Biochemist: The target is virginiamycin B lyase from an unclassified Streptomyces.

Target sequence: MPRRPQFTAYDVSSGGTGPYSLATGPGPGGGALWFTYAGDGRIGRFVPGGGGLTSFALAPDSRPTVLTPGPDAALWFTLNGAGRIGRISGDGEVREYAPPTADSGPYGIATGPDGALWFTEMTPGRIGRLTPEGEFTEFPLAVPGAFPSMLVAGADGRALWCTLNQAHAVARVALDGTVTAHPLPTPGAAPVGIAVSPDGSVWCTEIAAGALARLAPDGRVTEHPLPDRETARPHAVTVAPDGTVWCTAWGTGRVCALAPDGTVLAYEQLPGEAPEPHGITTGPDGAVWTALERGELVRVD

Starting minibinder sequence: MSEKSKRFFERFKKFFIEKFGVDEKDFDELPEDVKGAFYFVISIFAPDENIDPEKSAAINSYAKFLYKLFLKWKKER

Folding the sequences together gives this model.
């Protein structure tokens, strides 16, 4: 019988603002959780096990949003408000990069198999690529109004996968920028979060449909409703080292665990009043962690 | 949604209705697939409680995109 997840909350609030996106990055004791304070323009670093909390100021209106580990032992992030890409080293040195398209509101970012940073420009409908040396390439999407959202590197080392929130599809993005869209079975699914499991399956959240979709390596697509699909509003998804799929239910303040075959193993209320979970990741300690915009990082046991 | 996100949603709705001359009844009747884009946009901006939608180039860009979705829905309705 699967054990119910247990939660430990760590207060990282600052003036009523809290974490949005998180990733594992460099730090003492084998690593730290790095996260964005989207509301007041900071990057946070939290060391589990009593190593403390540090923050690094950016421009207050820059809105750092999604953050990912880079190819270079740094964290890379989108500055949604500033229309830029940022990089922060383990000791807090910040650099920023201006893409050719101004005011694009970049959102999703991931390190590609080619060692470049790939990101979404949601409203223009483009995929961007940035080398660590500062060179940009932009790839327009063929589908007008596709609203590309989140990206993840694929398992085969040859592509990334991207959610197309308003094309109701997941897209394979080859390293030359060629995009192949895969429609989701639910016509108005509106996918957001995306992750890849060890078997090469691509998982995405369907914020409007209240489900997770799985695209298996053989091309088969299955959809797995959350228990309260009408209100759940699943947002972010990650795959834990053991293959368990975890997602946040932004609308109901819960996390969901699914087996690799999509069976719902747990659907549990996060702690506190009206939690608002966004990012979810595997921490430096091997546990799953989620960011509660209310002001907490939560470890899932 | 949290109370913060609900407050931002109401501010964004007022801004959207006024900017584009949208009938509030039509806004309230948006289908879930179009609402999926609205929910996502709210999740991006609600963390900054003090953001002024009228002065944010980013919000205005998203609002124009959302208005195109609204018009497509209304035409096909």
């Amino acid at each position: 019988m699967p054990r119910r997840p247990q939660f430990t909350a760590y207060d990282v609030s600052s003036g009523g603002t809290g974490p949005y996106s998180l990733a594992t990055g460099p730090g003492p004791g084998g690593g730290a959780l790095w996260f964005t304070y989207a509301g007041d323009g900071r990057i946070g670093r939290f060391v589990p096990g009593g190593g403390g909390l540090t923050s690094f100021a950016l421009a207050p209106d820059s809105r750092p949003t999604v953050l990912t580990p880079g190819p270079d032992a740094a964290l890379w992030f989108t500055l949604n408000g500033a229309g830029r890409i940022g990089r922060i080293s383990g000791d807090g040195e910040v650099r920023e990069y201006a893409p050719p398209t101004a005011d694009s509101g970049p959102y999703g970012i991931a390190t590609g198999p080619d060692g470049a940073l790939w990101f979404t420009e949601m409203t223009p409908g483009r995929i961007g690529r940035l080398t660590p040396e500062g060179e940009f390439t932009e790839f327009p999407l063929a589908v007008p109004g596709a609203f590309p959202s989140m990206l993840v590197a694929g398992a085969d080392g040859r592509a990334l996968w991207c959610t197309l929130n308003q094309a109701h599809a997941v897209a394979r993005v080859a390293l030359d920028g060629t995009v192949t869209a895969h429609p989701l079975p639910t016509p108005g699914a509106a996918p957001v979060g995306i992750a890849v499991s060890p078997d090469g399956s691509v998982w995405c959240t369907e914020i409007a449909a209240g489900a997770l979709a799985r695209l298996a390596p053989d091309g088969r697509v299955t959809e797995h409703p959350l228990p309260d699909r009408e209100t759940a509003r699943p947002h972010a998804v990650t795959v834990a080292p053991d293959g368990t799929v975890w997602c946040t239910a932004w609308g109901t303040g819960r996390v969901c665990a699914l087996a690799p075959d999509g069976t719902v193993l747990a659907y549990e209320q996060l702690p506190g009043e009206a939690p608002e979970p966004h990012g979810i990741t595997t921490g430096p300690d091997g546990a799953v962690w989620t960011a509660l915009e209310r002001g907490e990082l939560v470890r899932v046991d | 949604m949290s109370e913060k996100s609900k407050r931002f949603f109401e501010r964004f709705k007022k801004f959207f209705i006024e900017k584009f001359g949208v009938d509030e009844k039509d806004f309230d009747e948006l289908p879930e697939d179009v609402k999926g884009a609205f929910y996502f946009v709210i999740s991006i901006f609600a963390p900054d409680e003090n953001i002024d939608p009228e002065k944010s180039a980013a919000i205005n860009s998203y609002a124009k995109f959302l208005y195109k979705l609204f018009l497509k829905w209304k035409k096909e309705r």

All structures and binding outcomes discussed here are computed predictions, not measurements.

What happens in the first round, with the binder changes Ile42→Asp and Pro47→Val?

Structural biologist: Ile42, in helix 3, rests against target Trp250, and the loop residue Pro47 against target Glu293. The calculation disfavors the pair. Both contacts persist, but a charged aspartate probably suits an aromatic surface poorly. Either change could be responsible.

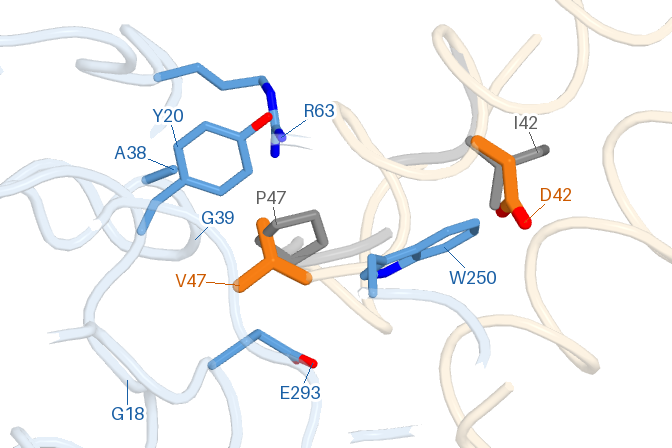
Ile42→Asp and Pro47→Val near target Trp250 and Glu293, with old side chains gray, new ones orange and target residues blue. The close-ups each come from a single predicted structure, whose polar contacts are dashed; the text goes by what most predictions agree on, which may be fewer bonds.

Biochemist: What about Val41→Gly with Tyr62→Phe?

Structural biologist: Val41 touches target Phe147. Binder Tyr62, in helix 4, lies against target Met122, Thr123 and Phe147, hydrogen-bonding to Asn80 and the Gly105 backbone. The calculation has no real preference, so the starting design remains the parent sequence, the one each round builds on. Gly41 has no lasting contact and Phe62 keeps only target Phe147, while binder Ile44 gains target Met122. The ring at 62 may matter more than its hydroxyl.

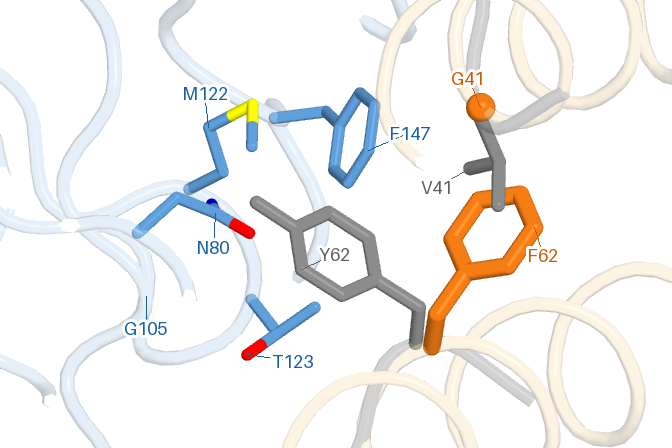
Val41→Gly and Tyr62→Phe beside target Asn80, Met122 and Phe147.

Biochemist: And Glu49→Arg with Tyr62→Asp?

Structural biologist: Glu49, in a loop, has no stable target partner, while Tyr62 makes the contacts just described. This pair is disfavored. Arg49 forms a salt bridge with target Glu293, but Asp62 hardly reaches the tyrosine's partners. Losing the ring plausibly outweighs the new bridge.

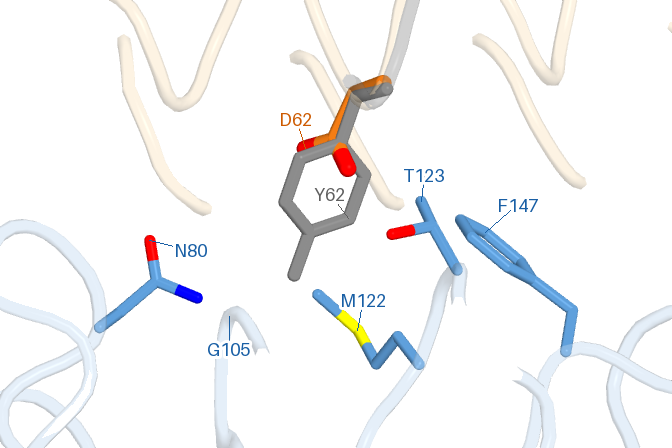
Tyr62→Asp facing target Met122, Thr123 and Phe147.

Biochemist: How do Asp33→Ser and Asn50→Asp fare?

Structural biologist: Asp33, in helix 3, touches target Gly188 and hydrogen-bonds through its backbone to target Gln166. The loop residue Asn50 has no steady partner. The calculation favors the pair, and both enter the parent sequence. Contacts at both positions are unchanged, so they don't explain the gain, and neither change can be credited alone.

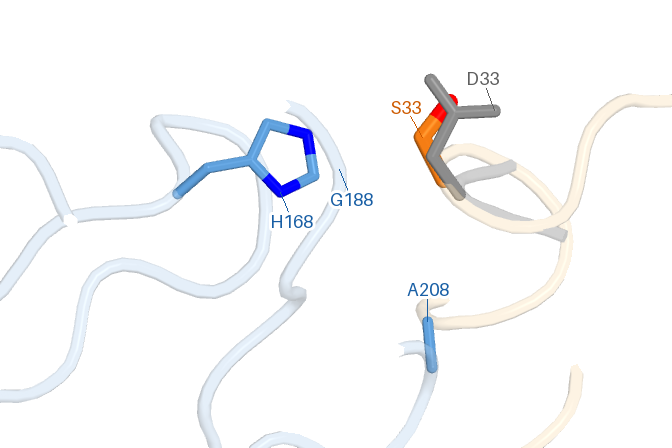
Asp33→Ser near target His168, Gly188 and Ala208.

Biochemist: What comes of Ile44→Trp with Leu69→Gln?

Structural biologist: Ile44, in helix 3, meets target Tyr107 and makes a backbone hydrogen bond to target Arg63. Leu69, in helix 4, leans on target Gln166. The result is disfavored by the calculation. Trp44 adds target Tyr20 and Met122, and Gln69 hydrogen-bonds to target Gln166, but binder Tyr62 loses its bond to target Gly105. The bulky indole may disturb its neighbors, or position 69 may prefer a nonpolar residue.

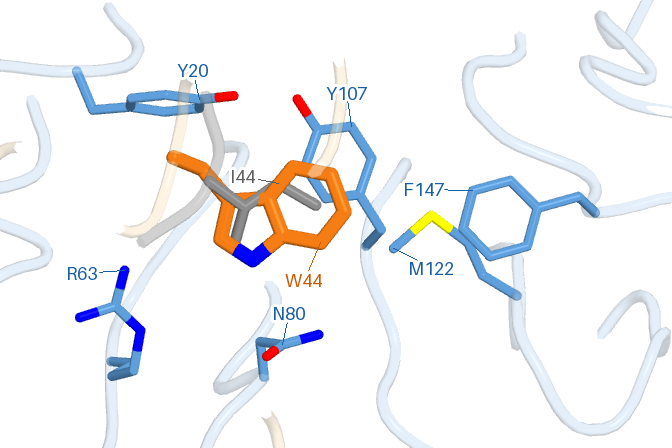
Ile44→Trp among target Tyr20, Arg63, Tyr107 and Met122.

Biochemist: And Val34→Tyr?

Structural biologist: Val34, in helix 3, only grazes target Gln166. The calculation is essentially indifferent, and the parent sequence keeps valine. Tyrosine also just brushes that glutamine, suggesting a peripheral position.

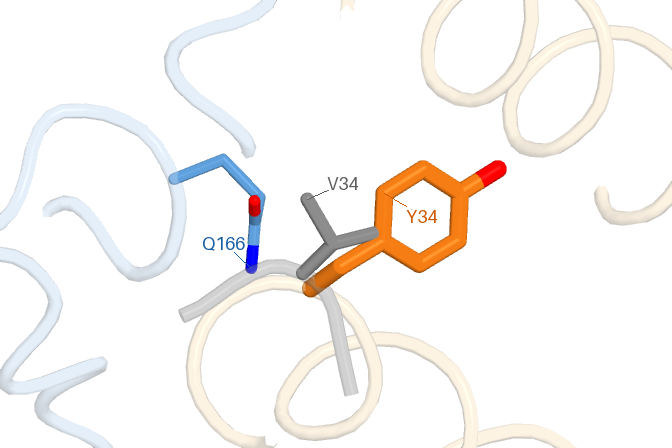
Val34→Tyr beside target Gln166.

Biochemist: What does the round with Tyr62→Gly and Phe65→Glu give?

Structural biologist: Tyr62 covers target Asn80, Met122, Thr123 and Phe147. One helical turn along, Phe65 covers target Thr123, Gly145, Phe147 and Gln166. The calculation strongly disfavors this pair. Gly62 makes almost no contact, and Glu65 retains only target Thr123 and Phe147. Removing both rings probably uncovers a largely nonpolar patch, and glycine may also weaken the helix.

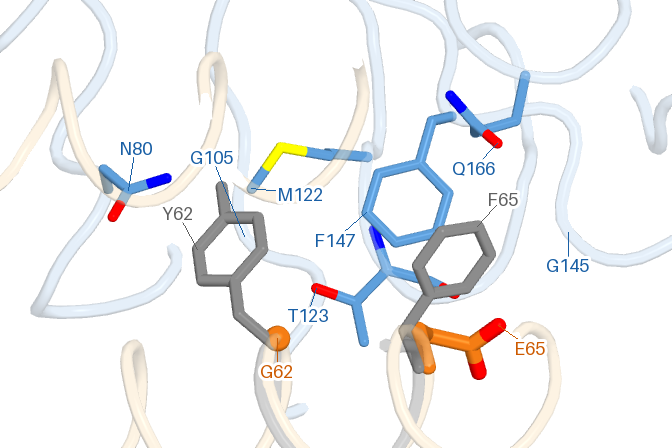
Tyr62→Gly and Phe65→Glu opposite target Met122, Thr123, Gly145 and Phe147.

Biochemist: How about Leu69→Lys?

Structural biologist: Leu69 sits against target Gln166. Lysine is disfavored there. It keeps that contact and adds a hydrogen bond, but binder Ala37 loses target Phe147, among other shifts. An exposed hydrogen bond competes with water and may not repay the loss of leucine's nonpolar surface.

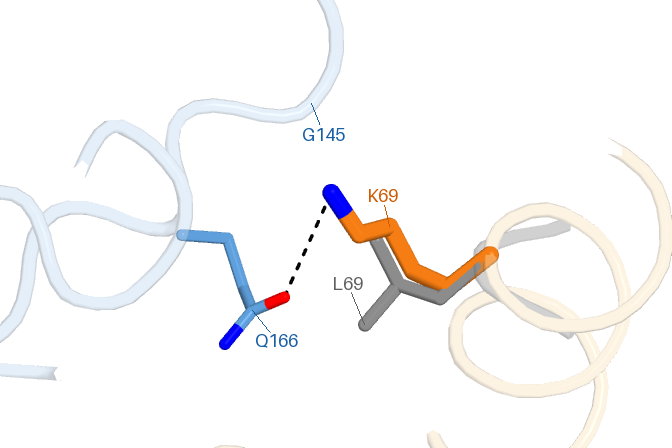
Leu69→Lys near target Gly145 and Gln166.

Biochemist: And Phe65→Leu?

Structural biologist: The ring spans target Thr123, Gly145, Phe147 and Gln166. The calculation disfavors its replacement. Leucine reaches only target Phe147, and binder Ser61 loses its hydrogen bond to target Thr123. Being hydrophobic seems insufficient without the ring's breadth.

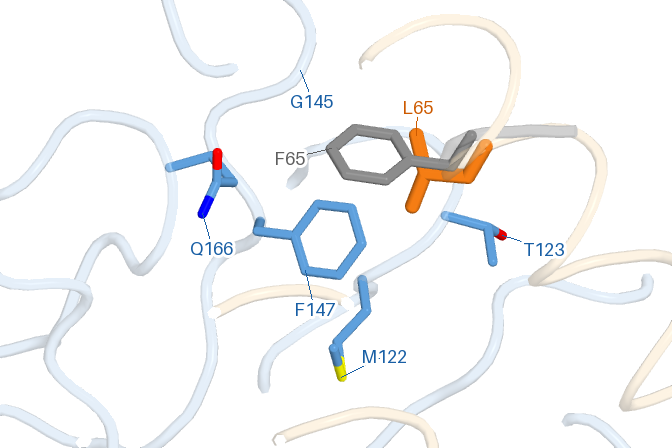
Phe65→Leu with target Thr123, Gly145, Phe147 and Gln166.

Biochemist: What about Ser5→Tyr together with Phe65→His?

Structural biologist: Ser5, in helix 1, hydrogen-bonds to target Glu276, and Phe65 covers the patch we just discussed. The combination is disfavored. Tyr5 contacts target Trp250, Glu276 and Glu293, with hydrogen bonds to His278 and Glu293, while binder His65 merely skims target Thr123 and Phe147. The smaller, more polar ring may cost more than the tyrosine adds, though their effects aren't separated.

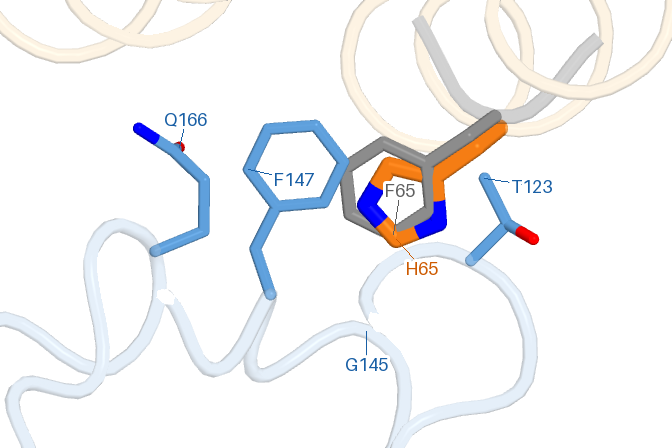
Phe65→His beside target Thr123 and Phe147.

Biochemist: How does Ser33→Leu come out?

Structural biologist: Ser33 touches target Gly188, with its backbone bonded to target Gln166. Leucine is strongly disfavored by the calculation. It reaches target Ala208 but loses that bond. Binder Ala37 and Phe65 also lose target Phe147 and Thr123, respectively, and binder Tyr39 loses its hydrogen bond to target Arg233. Serine and aspartate are both short, so leucine's bulk may push helix 3 out of place.

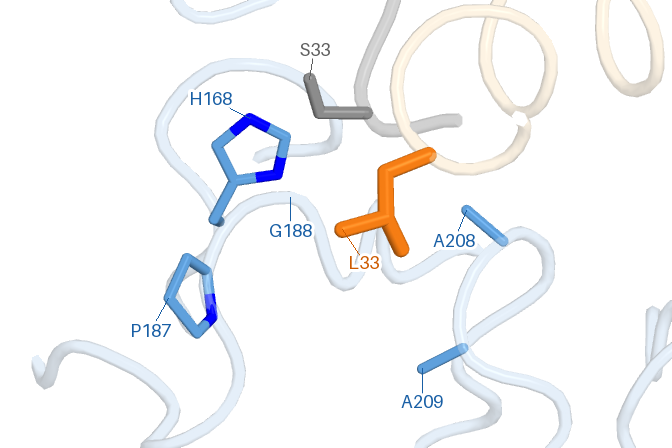
Ser33→Leu near target His168, Gly188 and Ala208.

Biochemist: And Pro47→Asn?

Structural biologist: In the parent sequence, this loop proline contacts target Tyr20 and Glu293. The calculation favors asparagine, which is carried forward. It hydrogen-bonds to the backbone of target Glu293, and binder Asp48 gains a salt bridge with target Arg63, although some contacts elsewhere disappear. A more flexible, polar residue may let the loop settle better. That bridge also appears in disfavored variants, so it is no sufficient explanation.

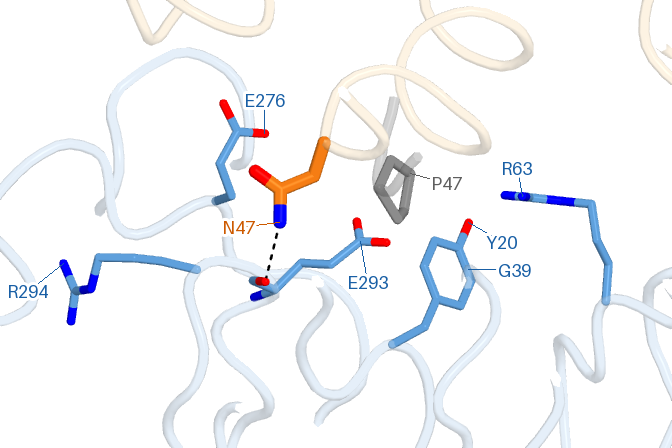
Pro47→Asn among target Tyr20, Arg63 and Glu293.

Biochemist: What happens with Tyr62→Glu?

Structural biologist: Tyr62 still hydrogen-bonds to target Asn80 and lies over Met122, Thr123 and Phe147. The calculation strongly disfavors this change. Glutamate scarcely touches any of them. With phenylalanine tolerated in an earlier pair, this suggests the patch needs an aromatic ring and accommodates negative charge poorly.

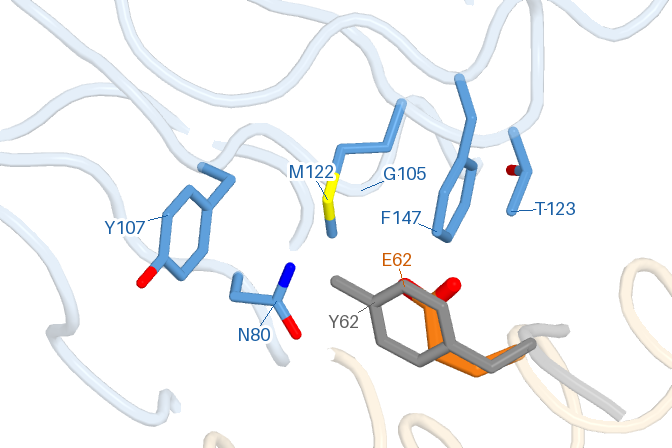
Tyr62→Glu facing target Asn80, Met122, Thr123 and Phe147.

Biochemist: And Ser5→Asp?

Structural biologist: Ser5 has its hydrogen bond to target Glu276. Aspartate is disfavored. It bonds to target Trp250 instead, but places its negative charge near that glutamate, so repulsion is the likely cost.

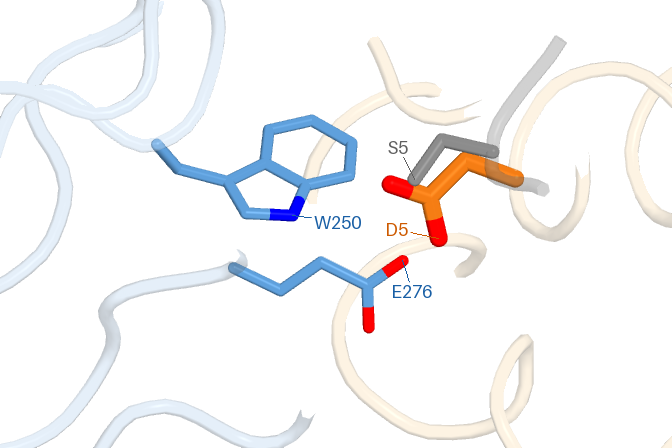
Ser5→Asp near target Trp250 and Glu276.

Biochemist: What does Phe40→Ile do?

Structural biologist: Phe40, in helix 3, nestles among target Tyr107, Met122, Phe147, Ser149 and Val192. Isoleucine is favored by the calculation and joins the parent sequence. It trades target Ser149 for Asn165, which also gains hydrogen bonds to the backbones of binder Gly36 and Ala37. Some contacts go, including binder Ser43's bond to target His235. The smaller side chain may let the helix sit closer.

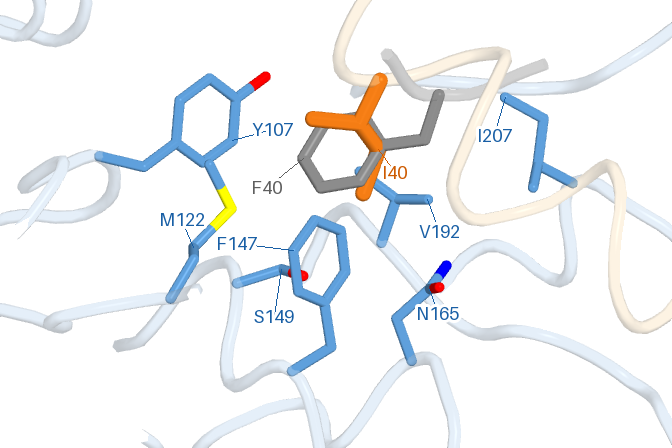
Phe40→Ile among target Tyr107, Met122, Phe147, Asn165 and Val192.

Biochemist: Which design is best overall?

Structural biologist: The one carrying Asp33→Ser, Phe40→Ile, Pro47→Asn and Asn50→Asp. The calculation strongly favors it over the start, and its interface is predicted with confidence.

Final sequence: MSEKSKRFFERFKKFFIEKFGVDEKDFDELPESVKGAFYIVISIFANDEDIDPEKSAAINSYAKFLYKLFLKWKKER

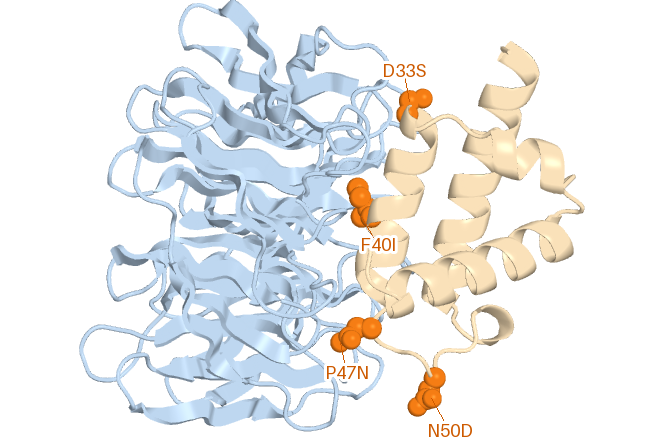
The final complex, with the target pale blue, the binder pale orange and side chains that differ from the start as orange spheres.

Biochemist: So what does this target want from a binder?

Structural biologist: The predictions favor nonpolar cover around target Met122 and Phe147, supplied by binder helices 3 and 4: isoleucine over phenylalanine at 40, an aromatic ring at 62 and phenylalanine at 65. Leucine suits nearby 69. They also favor a small residue at 33, asparagine at 47 beside target Glu293, and serine at 5 facing target Glu276. Binder Glu32 and Tyr39 hold target Arg233 in the model, though no round tests them.

The predictions argue against acidic residues at 5 or 62, leucine's bulk at 33, and smaller or polar replacements at 65. Extra contacts alone are a poor guide, since several variants gain them and are still predicted to bind less well.